The target was an SCP domain-containing protein from Roseovarius: MILATTLLLAACGGGGIGPGPQESVVRAGPISHIPGDLSRQALDAVNSYRAQYSQPLLRTNGRLAAAAASHAADMAATDGLSHTGSDGGDVADRARAAGYDYCFIAENIAQGPQDIPEALAGWMASPGHRQNMLNPRAREMALAQRGAYWVMVLGERGC

The starting design was an 82-residue minibinder: MKKKKFKIEIDEEGKRMKLINPDGEEEFLAFKSLEIHVNFVRAILEHLYPRRDSPENRQFIKELEKNLKKLEKKLKKLKAKQ

Predicted complex (target, then binder):
């Protein structure tokens, strides 16, 4: 029994006349260029949870995605689960560095989920993480993964 | 079996909130202003009150109400200095 992980070697996209692999319409929707960014893939599932509790639906945000991916990478590099980054910064510092002018910002982290449904279900089963997932003021979200580490960031702008 | 409780810690300015979950995990929130933090906690409470059947939600509500009282006192002091 062999589990072959077939990693499709994308052809060098820069040479094509049409969209390259990173810009392929076959991959659907906006192209993510942030390594580890899972926001678009998670959005419908997050909004399904929110709709069950009559909460406003979220949108993704690229600046939040940068903040989430940066922290997931940091936790993976340090092999440590913490809201405090190796530089001593918190989610507010990371959001500000990414250019997200938050009214509020919140962060869920996890170590160990195997996929998006597992990560979201785990947070929904944890009362405090669930409150962030269902926060009535949240308008934007991002989700990122690196290795075993997951980061969700939720926020609001325009105050 | 044994109930662990939510705890909330805030910084001196009321712009940071640490939520300590019953399992000991921490969550971090930040706010642009004390007034936004106050309004945020009020919104959470409005969301939670219909869902207070859960013992965990009831304990969290109590913790949030205690925190809201602290925040409102800070806000009143801040406005009095203007």
């Amino acid at each position: 029994m062999i589990l072959a992980t077939t990693l499709l070697l994308a052809a060098c996209g820069g040479g094509g006349i049409g969209p390259g692999p990173q810009e392929s319409v076959v991959r659907a929707g906006p192209i993510s260029h942030i390594p580890g960014d899972l926001s678009r893939q998670a959005l419908d599932a997050v909004n399904s949870y929110r709709a069950q509790y009559s909460q406003p639906l979220l949108r993704t945000n690229g600046r939040l995605a940068a903040a989430a991916a940066s922290h997931a990478a940091d936790m993976a590099a340090t092999d440590g689960l913490s809201h405090t980054g190796s530089d001593g910064g918190d989610v507010a510092d990371r959001a500000r560095a990414a250019g997200y002018d938050y009214c509020f910002i919140a962060e869920n982290i996890a170590q160990g989920p195997q996929d998006i449904p597992e990560a979201l279900a785990g947070w929904m089963a944890s009362p405090g993480h669930r409150q962030n997932m269902l926060n009535p003021r949240a308008r934007e979200m991002a989700l990122a993964q690196r290795g075993a580490y997951w980061v969700m960031v939720l926020g609001e702008r325009g105050c | 079996m044994k109930k662990k409780k939510f705890k909330i810690e805030i910084d001196e300015e009321g712009k940071r909130m640490k939520l300590i979950n019953p399992d000991g995990e921490e969550e971090f929130l930040a706010f642009k202003s004390l007034e936004i933090h106050v309004n945020f906690v009020r919104a959470i409470l409005e969301h939670l009150y219909p869902r207070r059947d859960s013992p965990e939600n009831r304990q969290f509500i109590k913790e949030l109400e205690k925190n809201l009282k602290k925040l409102e006192k800070k806000l009143k002091k801040l406005k009095a200095k203007q």

At the site, the binder's third strand paired with a target strand, forming backbone hydrogen bonds from binder F28, A30 and K32 to target E107, I105 and C103, respectively. The binder's first helix lay across target F104, N135 and Y53, while its second strand and second helix met the target helix that begins at P127. All structures and effects described here were computed predictions of the interface, not measurements. Each mutant was made from and compared with the template, the best design up to that point.

The F31W mutant was predicted to bind far more weakly than the starting template. Binder F31, on the third strand, had packed against target F104, and with tryptophan there the binder could not be placed reliably. The larger ring may not have fitted beside the paired strands.

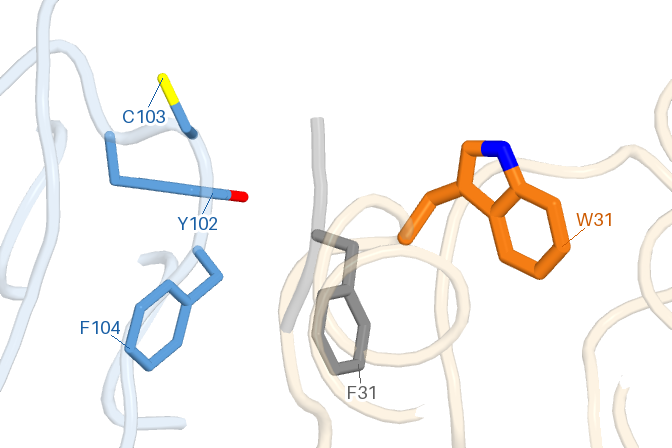
F31W beside target Y102, C103 and F104, with the old side chain gray, the new one orange and target residues blue. Only one of the repeated predictions is pictured each time, with dashes for its possible hydrogen bonds; the discussion ignores those that don't recur across predictions.

With A30R, predicted binding was also much weaker. Binder A30 had rested its methyl group on target Y102 while its backbone bonded to target I105. The mutant's position was uncertain, but a long, charged side chain plausibly needed more room than this close approach allowed.

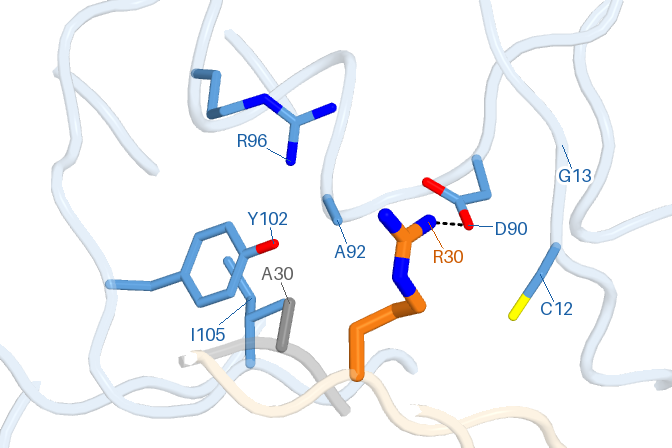
A30R with target D90, R96, Y102 and I105.

N21F, on the second strand, was predicted to bind far more weakly. The binder's asparagine had hydrogen-bonded to the backbone of target G128, which a phenyl ring cannot do. No dependable complex emerged, so the missing bond and added bulk remained only likely causes.

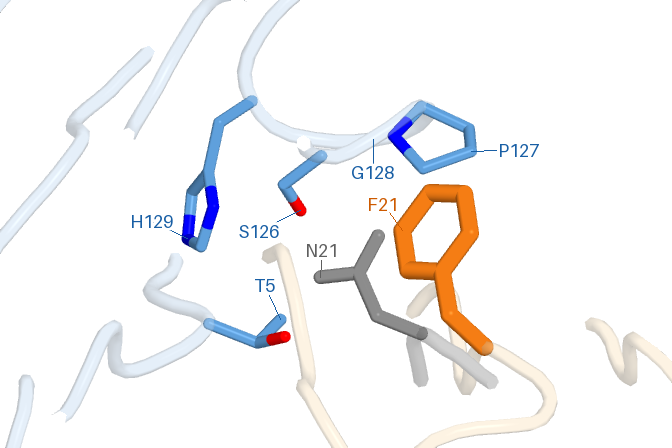
N21F near target S126, P127, G128 and H129.

The L29K swap sharply weakened predicted binding. Binder L29 had lain against target A106 in the middle of the strand pairing, and the mutant had no well-defined binding mode. Lysine probably brought a charge into a sheltered spot better suited to hydrocarbon.

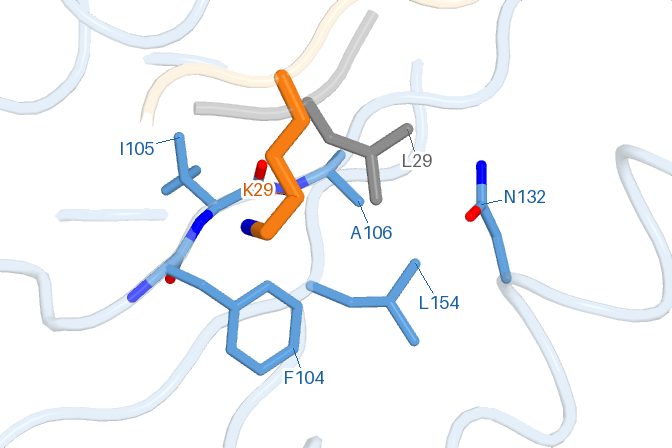
L29K among target F104, I105, A106 and N132.

F28D was likewise predicted to bind much more weakly. The ring of binder F28 had covered target H83, D90 and V91. Aspartate would give up most of that surface and could repel target D90, although the mutant's model was too uncertain to confirm either effect.

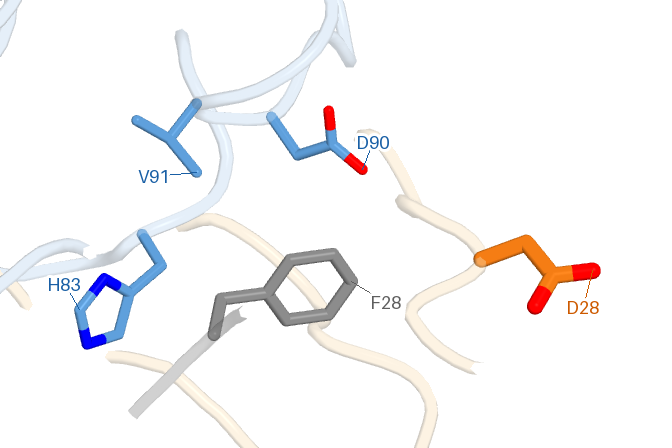
F28D with target H83, D90 and V91.

For K32W, the prediction was again far weaker binding. Binder K32, in the loop after the third strand, had formed a salt bridge with target D101, besides its packing and backbone bond with target C103. Tryptophan could not supply the charge, which may partly explain why no convincing arrangement was found.

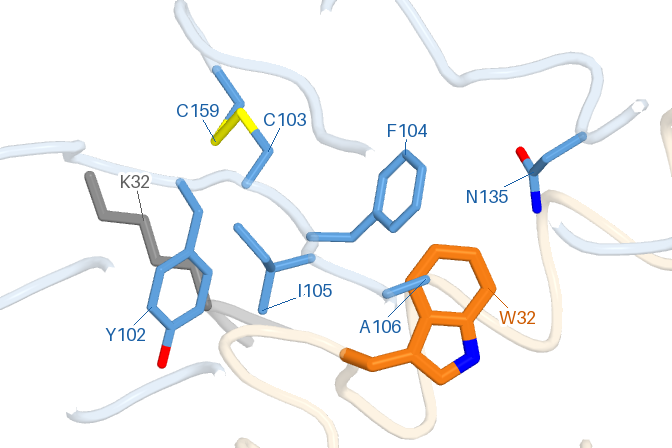
K32W near target Y102, C103, F104 and C159.

The E27D mutant was predicted to bind about as tightly as the template, and was not carried forward. Both acids, on the binder's third strand, touched target G128 and H129 and bonded to the latter's backbone. The shorter aspartate traded a hydrogen bond to target N132 for another to H129, apparently an even exchange.

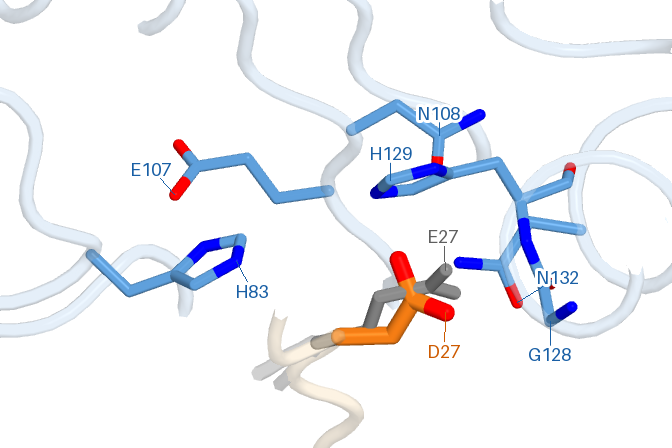
E27D with target G128, H129 and N132.

F40V, in the first helix, was predicted to bind far more weakly. Binder F40 had reached target F104 and N135, and the valine mutant gave no trustworthy placement. A short, branched side chain probably could not span that gap, and valine is also generally less at home in helices.

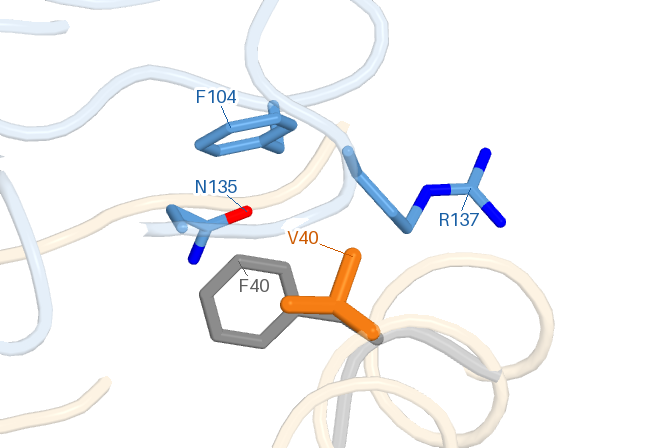
F40V beside target F104, N135 and R137.

A30P led to much weaker predicted binding. Proline lacks the amide hydrogen used in strand pairing, so it probably disrupted the backbone bond between binder position 30 and target I105. Its actual contacts could not be established.

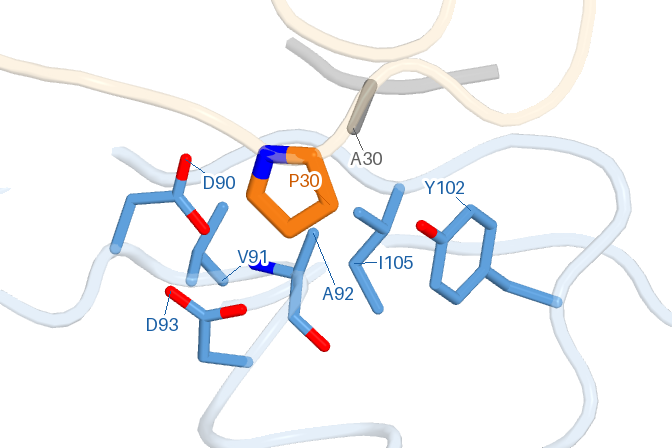
A30P with target A92, Y102 and I105.

Predicted binding was essentially unchanged by R51Y, and the starting design remained the template. Binder R51, in a loop, had leaned on target Y53, whereas tyrosine made no consistent contact with the target. The arginine's packing therefore seemed to contribute little.

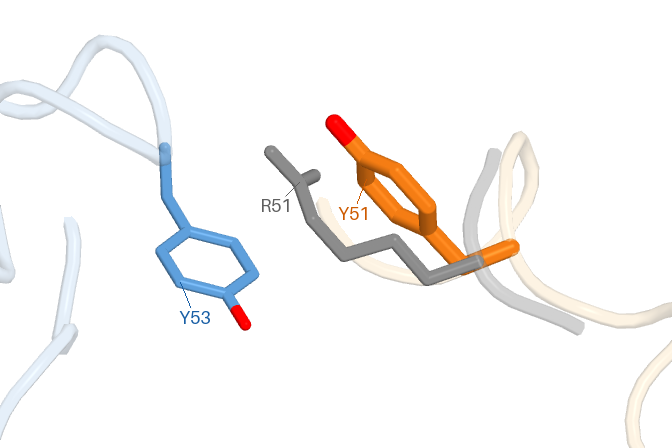
R51Y and target Y53.

The F60M mutant was predicted to bind far more tightly and became the template. On the binder's second helix, phenylalanine had touched only target Q131, while methionine reached both Q131 and P127. Binder P22 also came against target P127, although binder E27 lost its hydrogen bond to target N132. The flexible, nonpolar methionine may have followed the surface of the target helix better than a rigid ring, letting the nearby binder loop settle in.

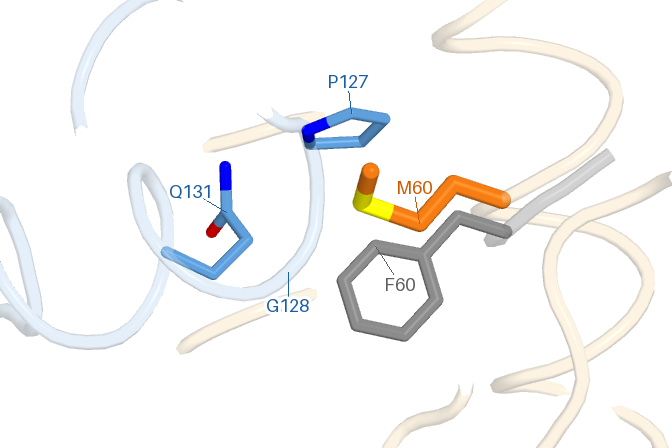
F60M with target P127, G128 and Q131.

Added to this template, E27Y was predicted to bind much more weakly. Tyrosine still touched target G128 and H129 and gained a backbone hydrogen bond to target H83, but the glutamate's bonds to H129 were gone. Binder L19 also lost contact with target G128, as did binder P22 with target P127. Those losses suggested that the bulky ring pushed its neighbors away from the target helix.

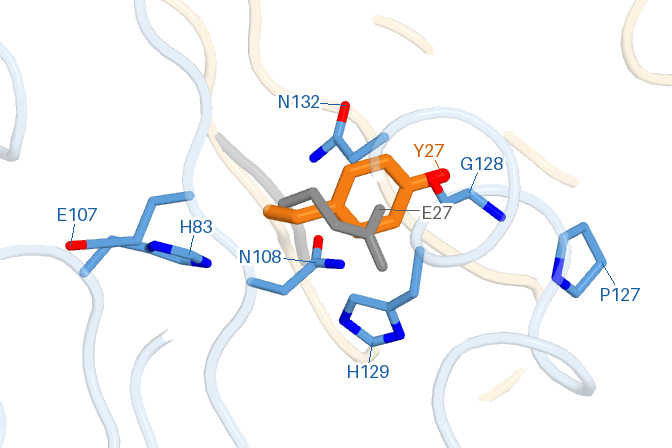
E27Y among target H83, P127, G128 and H129.

With E27A, the design was predicted to bind far more tightly, and this swap joined F60M in the template. Alanine kept the packing on target G128 and H129 without the glutamate's hydrogen bonds. Instead, binder N21 and the backbone of binder E26 bonded to target H129, and binder L29 reached target N132, while binder L48 lost a contact with target Q131. Since alanine and tyrosine both removed the acid, size seemed to separate them: a small side chain probably let the surrounding residues approach more closely.

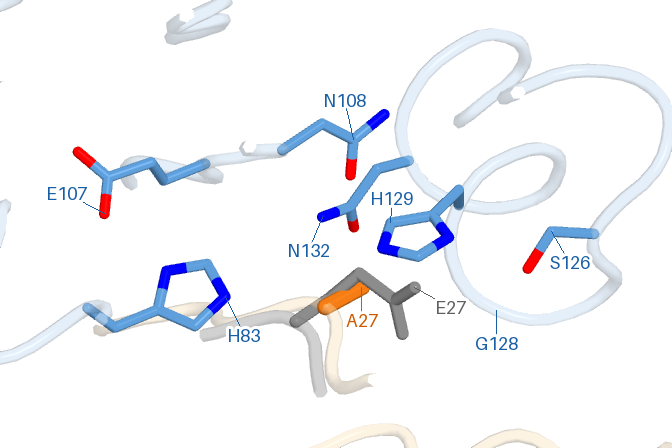
E27A with target S126, G128, H129 and N132.

The N21L swap greatly weakened predicted binding. In the template, binder N21 hydrogen-bonded to target S126, H129 and the backbone of G128. Leucine merely rested against target G128 and H129, and binder P22 came away from target P127. As leucine is close to asparagine in size, this result and N21F together pointed to a need for the polar amide.

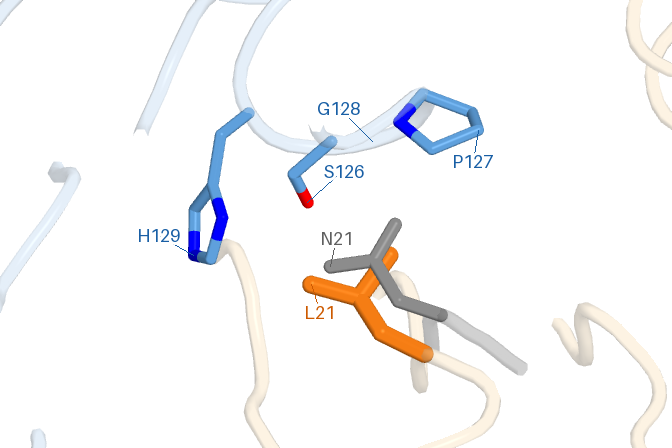
N21L near target S126, P127, G128 and H129.

I44Q was predicted to bind about as tightly as the template and was not kept. Binder I44, on the first helix, had packed against target Q131, whereas glutamine only grazed target Q131, N135 and P136. Close nonpolar packing at this position appeared dispensable.

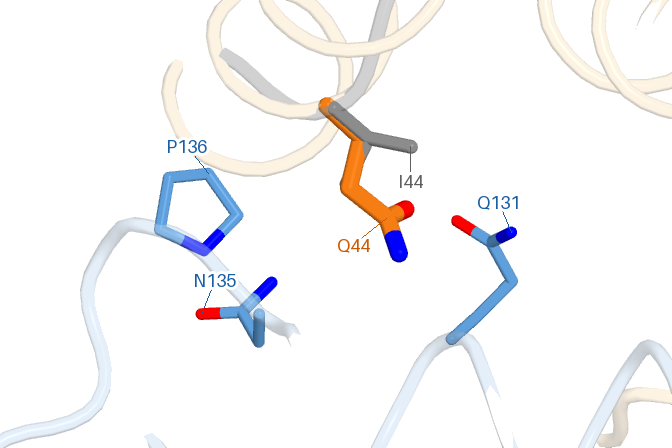
I44Q beside target Q131, N135 and P136.

The best design overall was F60M+E27A, which had a confidently modelled interface and was predicted to bind far more tightly than the start: MKKKKFKIEIDEEGKRMKLINPDGEEAFLAFKSLEIHVNFVRAILEHLYPRRDSPENRQMIKELEKNLKKLEKKLKKLKAKQ

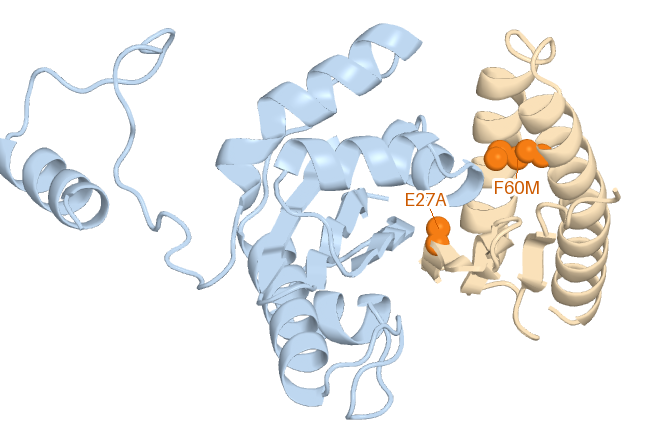
The whole final complex, with the target pale blue, the binder pale orange and the side chains changed by F60M+E27A as orange spheres.

Taken together, the predictions favored a binder that paired its third strand with target C103 to E107 and supported that pairing with well-fitted side chains. On the binder, these were phenylalanine at 28, 31 and 40, nonpolar leucine at 29, small alanine at 30, and lysine at 32 opposite target D101. Against the target helix beginning at P127, they favored hydrogen-bonding asparagine at binder position 21, alanine at 27 and flexible methionine at 60. Binder positions 44 and 51 each tolerated the one alternative tried. The changes to avoid in the binder, according to the predictions, were added bulk at 27, 30 or 31, proline at 30, an acid at 28, lysine at 29, tryptophan in place of the charge at 32, a short side chain at 40, and nonpolar residues at 21.